Reshaping a minibinder for a Flavobacteriales DUF7793 protein

The target is a DUF7793 domain-containing protein from a Flavobacteriales bacterium, possibly just one domain of the full chain.

Target sequence: MTKITLNKATCHLLEEGVILVTYKNNVEIDINEVIEIRNTTHQLANGKAFVAIYDAGEDTLITKEAREISAKDGNITNRKAMAIIVKHLGQRIIANFFINLNKKIHPMKAFTNREDAVKWAKQFLDK

The starting design, a 67-residue minibinder: PVSDLDLSFKDQREFNRLAAESKTADEAIAALEAFLRRVLPDVSEEEMEAKMAYIRRVVREYFAEQQ

Structure prediction before any mutation:
Amino acid sequence: MTKITLNKATCHLLEEGVILVTYKNNVEIDINEVIEIRNTTHQLANGKAFVAIYDAGEDTLITKEAREISAKDGNITNRKAMAIIVKHLGQRIIANFFINLNKKIHPMKAFTNREDAVKWAKQFLDK
Amino acid sequence: PVSDLDLSFKDQREFNRLAAESKTADEAIAALEAFLRRVLPDVSEEEMEAKMAYIRRVVREYFAEQQ
């Protein structure tokens, strides 16, 4: 199984150790959605180390609590890095500004380009 | 350090629209400054200028990469 479609997102194992989560446009993400996505990415990783790329849609909105929990999912899963794809430069700058102000459990970075995000995230796989 | 922001969904949509409308480095810088002043109303002008110096560098780097 390489792709699992959820109500608000699709989780896709692009290659061994690389998981893409693509959010729908105009959805509101709360704790329940984060937990569902966490469990799905864990299942797709099949117990192996992985990096995750989260591709936000237009107006993919997330609560503070959901954002905090998602950032810490690497404490519960074998996620080694988290890349976030946003649509616009301002979103990328704000995301990276706040990412760089907080202590992180593993590398985290925001991008506006999928190819850059995947390339960056794969650096943190140990094989 | 600036802690997690508790932005309403309305605030998130408003910022997303401004980010989408920015087509030049100057527009992006102006939108980001306006946003930061709204969400960080107690930040001194000195601290705001320090934040904006960083942001101007990042934005200009981005647009230089776009050629």

The site centers on a target helix bearing L89, G90, I93, I94 and F97, with polar Q91, R92 and N96 alongside. Nearby lie the target's loop residues E28, L61, I62, T63 and H88, and its charged K64, R67 and E68. The binder meets this surface mainly with its opening loop and helices 1 and 3.

All structures here are modeled, so every effect on binding is a prediction rather than a measurement. Each candidate makes changes to the working design, the best binder so far, and is compared with it.

1. What does F9Q do in helix 1? Prediction: computed binding goes up sharply. The phenylalanine lies against the target's E28, L61, I62 and T63, while glutamine keeps just E28 and L61. The whole binder shifts, so its V2 reaches the target's F97 and its D4 forms a salt bridge with the target's R67, though binder N16 loses a hydrogen bond to target D59. A bulky, nonpolar ring may be a poor match for these partly polar loops, and replacing it may let the binder seat better. This becomes the working design.

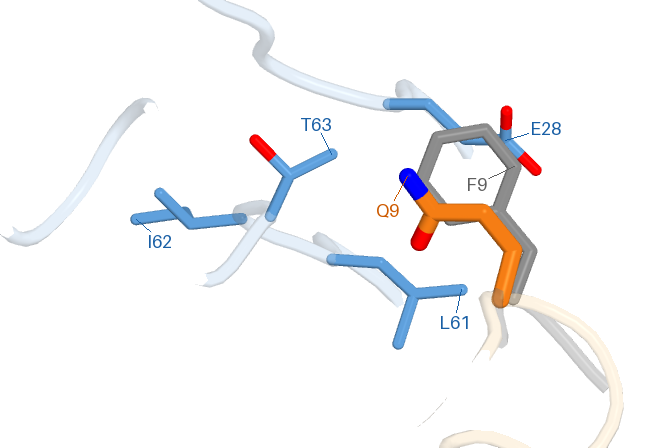
F9Q beside the target's E28, L61, I62 and T63, with the old side chain in gray, the new one in orange and target residues in blue. Only one of the repeated predictions is pictured each time, with dashes for its possible hydrogen bonds; the text counts only contacts that most of the models share.

2. How does Q9M/F15I, also in helix 1, compare? Prediction: it comes out far behind. Methionine adds contact with the target's T63, while isoleucine at 15 holds the target's I93 and I94 but loses G90. Binder D4 also loses its salt bridge. Glycine leaves an open spot on a helix, which a ring may cover better than a branched side chain, though either change could be responsible. Both are dropped.

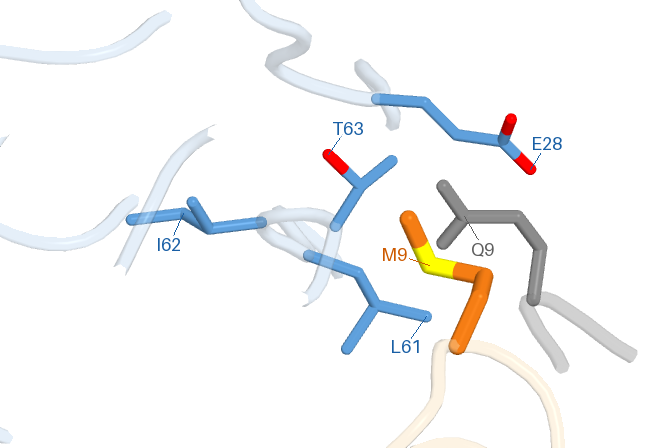
Q9M with the target's E28, L61, I62 and T63.

3. Does D4E make a difference in the opening loop? Prediction: computed binding is essentially unchanged. Glutamate preserves the salt bridge to the target's R67 and the contact with its L101, but also sits near the target's like-charged E68. The extra length brings no evident benefit, and D4 stays.

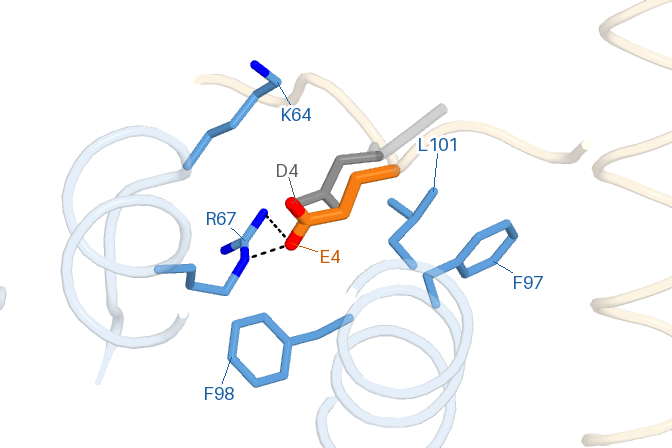
D4E among the target's K64, R67 and L101.

4. What about S3A/D4S in the same loop? Prediction: the candidate finishes about level. Alanine settles against the target's F97, which the old serine only grazes. Serine at 4 keeps the target's L101 but gives up the salt bridge to R67. Either that bridge contributes little or the new nonpolar contact offsets its loss. Neither change is kept.

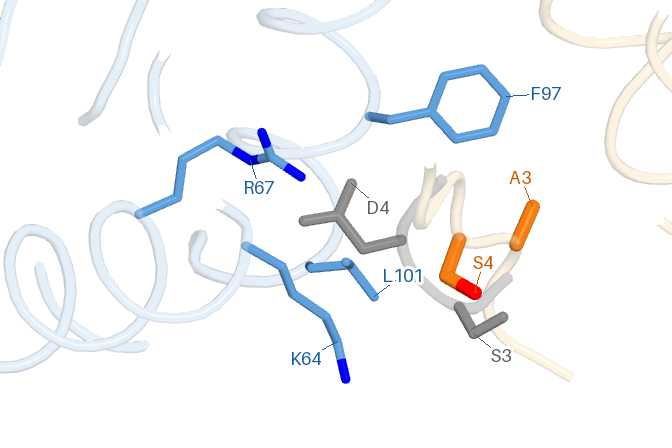
S3A and D4S near the target's R67, F97 and L101.

5. What happens with N16Y/Y54F, spanning helices 1 and 3? Prediction: the pair strengthens binding. Asparagine 16 touches only the target's H88, whereas tyrosine spreads across L61, H88, G90 and Q91. Phenylalanine 54 stays against the target's N96, F97 and N100, without the old hydroxyl's hydrogen bond to the N96 backbone. Broader coverage at 16 is a plausible source of the gain, but the effects are not separated. Both changes join the working design.

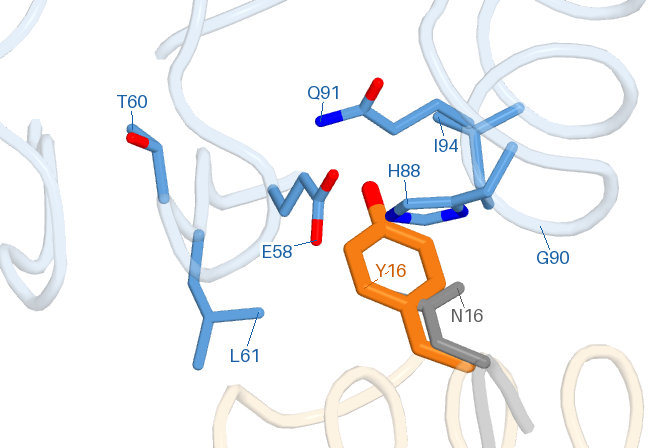
N16Y with the target's L61, H88, G90 and Q91.

6. How does the complex respond to A19Y/I55P? Prediction: it is strongly destabilized. In helix 1, tyrosine 19 extends alanine's contact with the target's L89 to G90 and I93. Proline 55 keeps the target's I93 but loses F97, and binder D4 loses its salt bridge. Proline lacks the backbone NH that a helix uses for hydrogen bonding, so it may distort helix 3, and the tyrosine may crowd the interface. The pair is discarded.

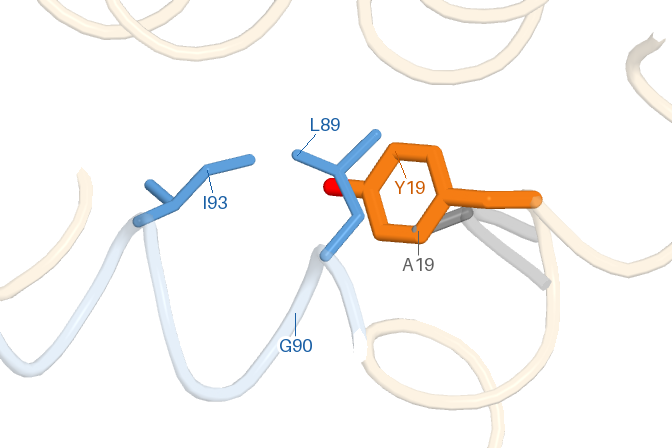
A19Y beside the target's L89, G90 and I93.

7. Where does Q9H/Y62F land? Prediction: it roughly ties with the working design. Glutamine 9 now lies by the target's E28 and T63, and histidine adds a hydrogen bond to E28 and contact with L61. In helix 3, phenylalanine 62 meets the target's L89 and R92 just as tyrosine does, so the hydroxyl looks dispensable. The added contacts yield no net gain, and neither change carries forward.

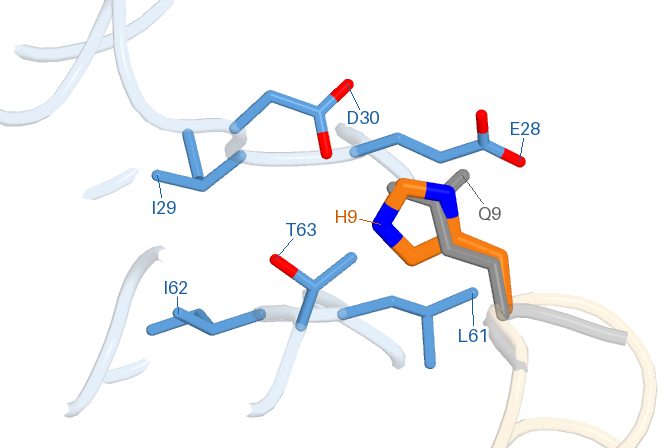
Q9H among the target's E28, L61 and T63.

8. Does E33D matter, over in helix 2? Prediction: computed binding holds steady. Neither side chain makes lasting contact with the target, and the negative charge is conserved, so the interface probably sees little difference. Binder E33 remains.

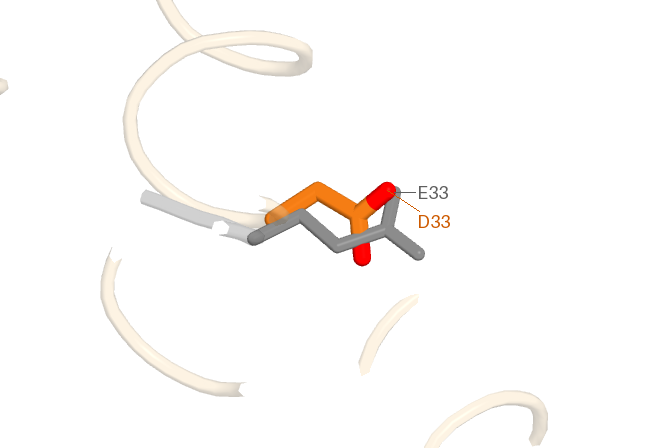
E33D, with no target residue near enough to draw.

9. What comes of L5Y/V59M? Prediction: a much poorer binder, with no reliable bound arrangement. In the working design, loop residue L5 rests on the target's I94 and F97, and V59 in helix 3 touches the target's L89. Both replacements are larger and might not fit, but there are no trustworthy new contacts to show which causes trouble. Both are set aside.

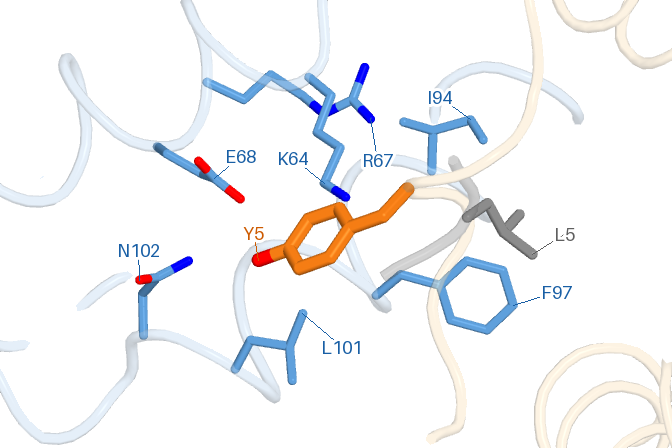
L5Y with the target's R67, I94 and F97.

10. How does Q9Y/Y16S fare? Prediction: binding weakens greatly. Tyrosine 9 meets the target's E28 and T63, as glutamine does. Serine 16 only brushes the target's L61, G90 and I94, giving up the ring's broad coverage, and binder F15 loses contact with target G90. A gap at 16 is a likely cost, although the return of a large ring at 9 could also hurt. The working design stands.

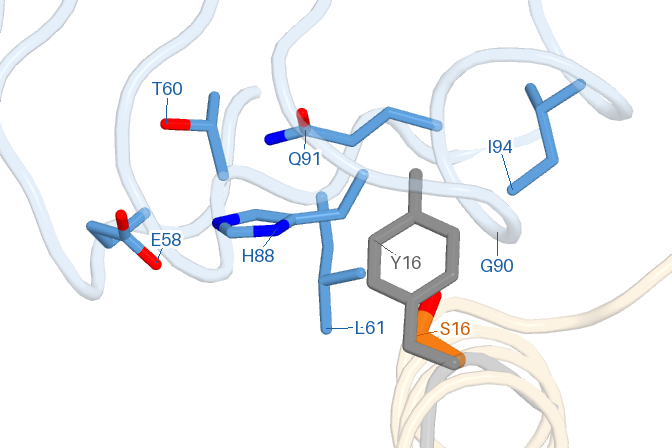
Y16S near the target's L61, H88, G90 and Q91.

11. What is the effect of K51T in helix 3? Prediction: no real change in binding. Threonine touches the target's F97 just as lysine does, suggesting that this contact needs neither a long side chain nor a positive charge. The lysine is retained.

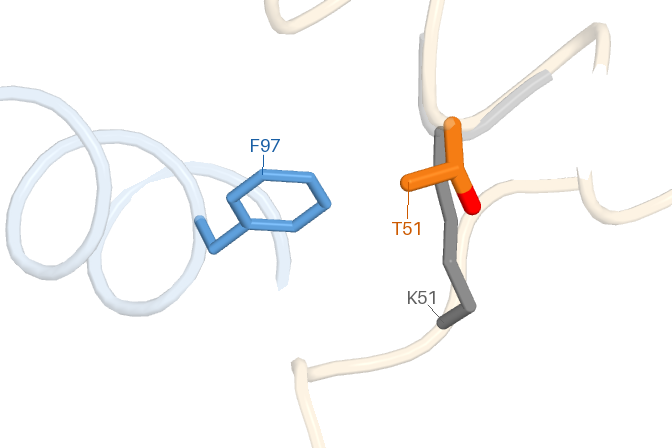
K51T next to the target's F97.

12. And S3R/Y16L? Prediction: it comes out about even. Arginine 3, like serine, merely skims the target's F97 and L101. Leucine 16 gives up the target's L61 and H88, keeps G90 and Q91, and adds I94. A sizable nonpolar side chain may therefore serve here without being aromatic. Neither change is adopted.

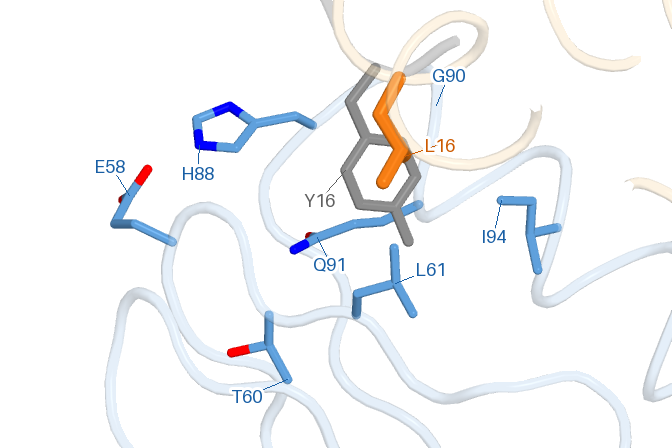
Y16L with the target's L61, H88, G90, Q91 and I94.

13. What does F15W do on its own? Prediction: the complex is about as stable as before. Tryptophan covers the same target residues, G90, I93 and I94, and hydrogen bonds to the G90 backbone. Elsewhere, binder L5 loses target I94 and binder Q12 loses target L61, so gains and losses may cancel. F15 stays.

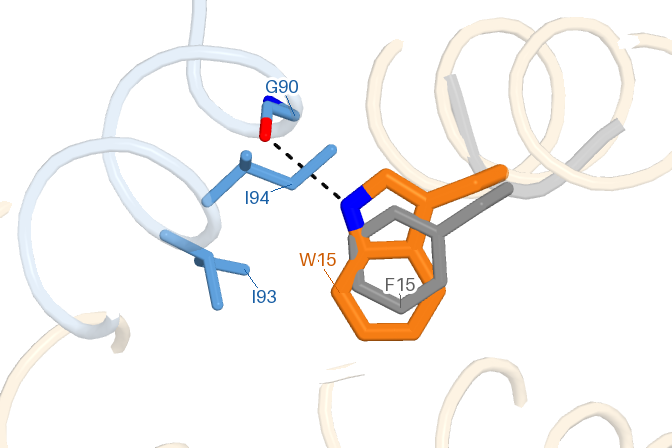
F15W against the target's G90, I93 and I94.

14. Does R13H in helix 1 move the result? Prediction: computed binding stays about the same. Histidine maintains arginine's contact with the target's L61 and hydrogen bonds to its E28, as binder Q9 now does too. Such bonds may earn little because they replace bonds to water. The change is not kept.

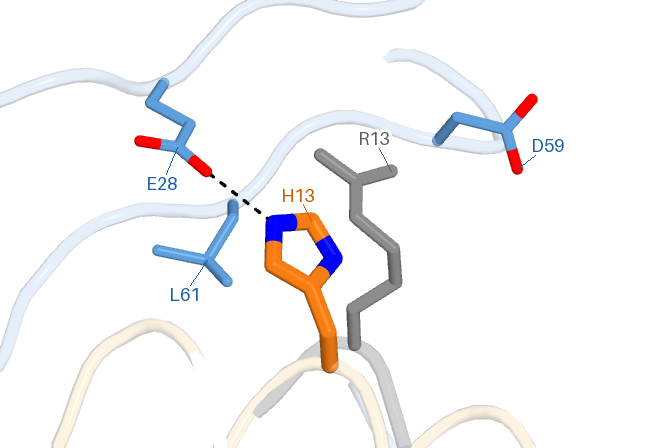
R13H beside the target's E28, D59 and L61.

15. What follows from V2W/E65K, at opposite ends of the binder? Prediction: neither an advantage nor a penalty in binding. Tryptophan loses valine's contact with the target's F97 and only grazes L101. Lysine 65 abandons glutamate's salt bridge to the target's R92 and finds no steady partner. These outlying contacts seem to carry little weight, and the working design is unchanged.

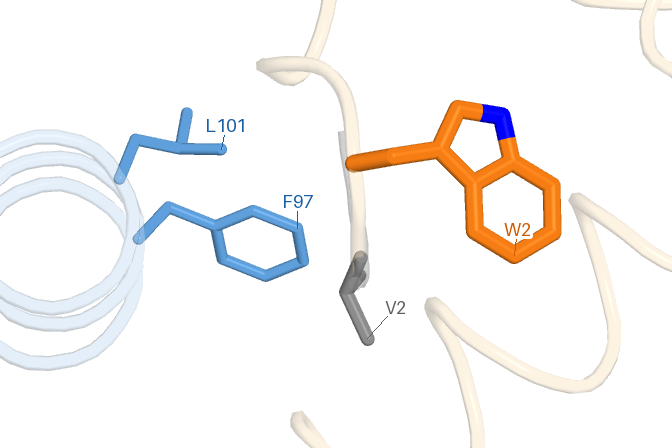
V2W near the target's F97 and L101.

16. How about V2T alone? Prediction: a comparable binder. Threonine resembles valine in shape but is more polar, and it makes only glancing contact with the target's F97 and L101. This supports a minor role for position 2, which remains valine.

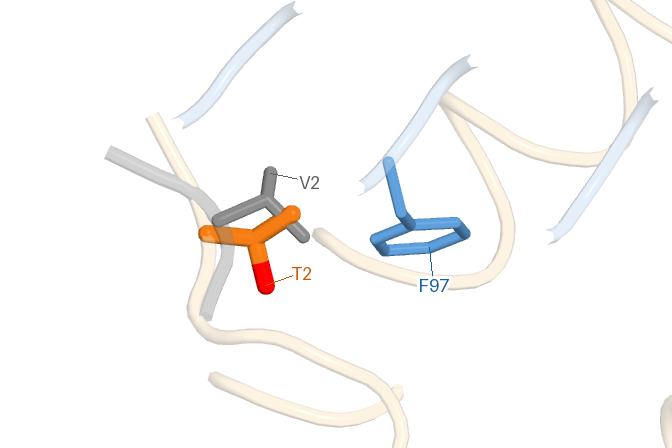
V2T beside the target's F97.

17. What does adding hydroxyls through F15Y/F54Y do? Prediction: computed binding goes down. Tyrosine 15 keeps the target's G90, I93 and I94. Tyrosine 54 keeps the target's F97 and N100 but loses N96, and its earlier backbone hydrogen bond does not return. Burying a hydroxyl without a partner could be costly at either position, though the contacts do not settle the cause. Both phenylalanines stay.

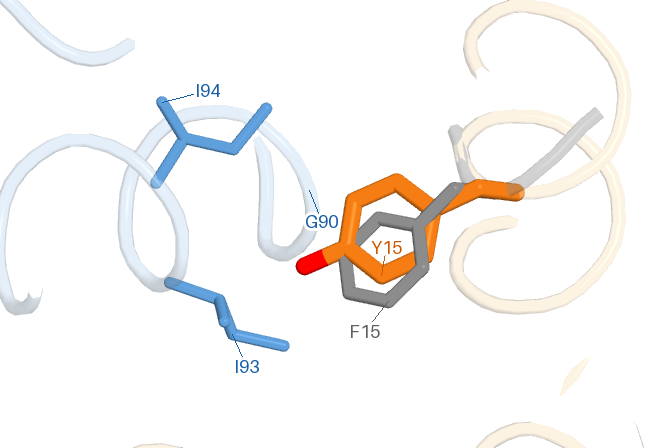
F15Y with the target's G90, I93 and I94.

18. How does helix 3 take F54K/I55W? Prediction: the candidate falls far behind, and no dependable model of the complex emerges. The original pair covers the target's I93, N96, F97 and N100. Lysine replaces a nonpolar ring with a charge, while tryptophan demands much more room than isoleucine. Either might disrupt the fit, and neither is kept.

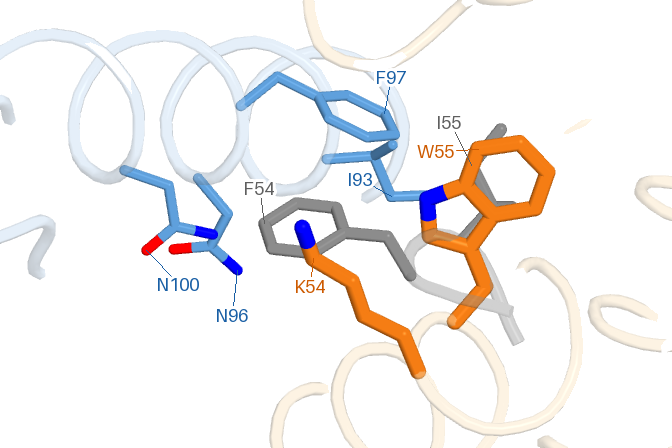
F54K and I55W with the target's I93, N96, F97 and N100.

19. What results from Q9P/V58I? Prediction: the pair stabilizes the complex. Proline 9 keeps the target's E28 and lets go of T63. In helix 3, isoleucine 58 meets the same target residues as valine, R92, I93 and N96. Binder Y16 loses target L61, and the contacts alone do not explain the gain. Proline may steady the start of helix 1, where it is more easily accommodated than mid-helix, or isoleucine may fill space more snugly. Both changes enter the working design.

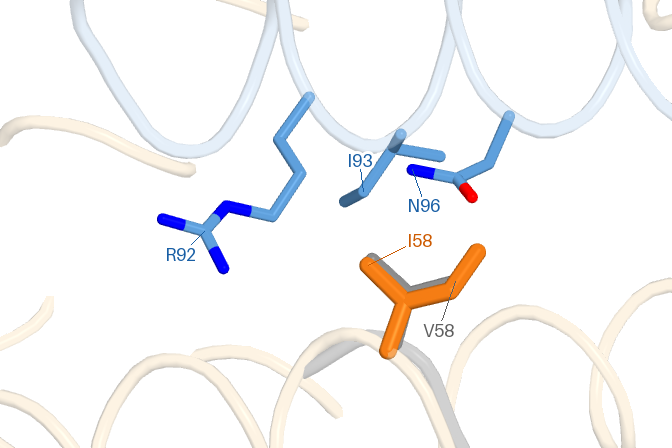
V58I against the target's R92, I93 and N96.

That candidate is the best overall. It differs from the start by F9P/N16Y/Y54F/V58I, has a confidently modeled interface and is a far better predicted binder.

Final sequence: PVSDLDLSPKDQREFYRLAAESKTADEAIAALEAFLRRVLPDVSEEEMEAKMAFIRRIVREYFAEQQ

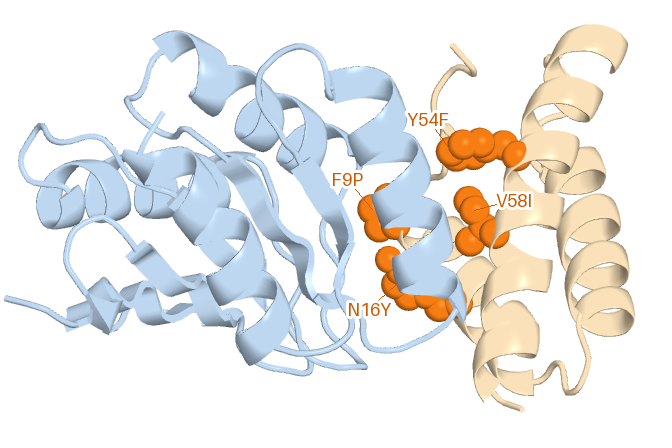
The whole final complex, with the target in pale blue, the binder in pale orange and side chains that differ from the start as orange spheres.

The predictions favor close, largely nonpolar coverage of the target helix from L89 to F97. From binder helix 1, that means phenylalanine or tryptophan at 15 over the target's I93 and I94, and a substantial side chain at 16, tyrosine or leucine, over its G90 and Q91. From helix 3, it means F54, I55 and I58 along the target's R92, I93, N96 and F97. Binder A19, V59 and an aromatic residue at 62 cover the target's L89, while binder L5 meets its F97.

At binder position 9, facing the target's E28, the predictions favor glutamine, histidine or proline over a large ring like phenylalanine. F9Q is the only improvement traced to a single change. Binder positions 2, 3, 4, 13, 33, 51 and 65 tolerate the replacements tried, and extra hydrogen bonds or outlying salt bridges appear to count for little.

The patterns to avoid come from paired changes, so each is tentative: shrinking binder position 15 or 16, enlarging 5, 19, 55 or 59, putting proline at 55, placing a charge at 54, and adding hydroxyls at 15 and 54 together. In these models, the fit against the target's nonpolar helix face seems to matter most.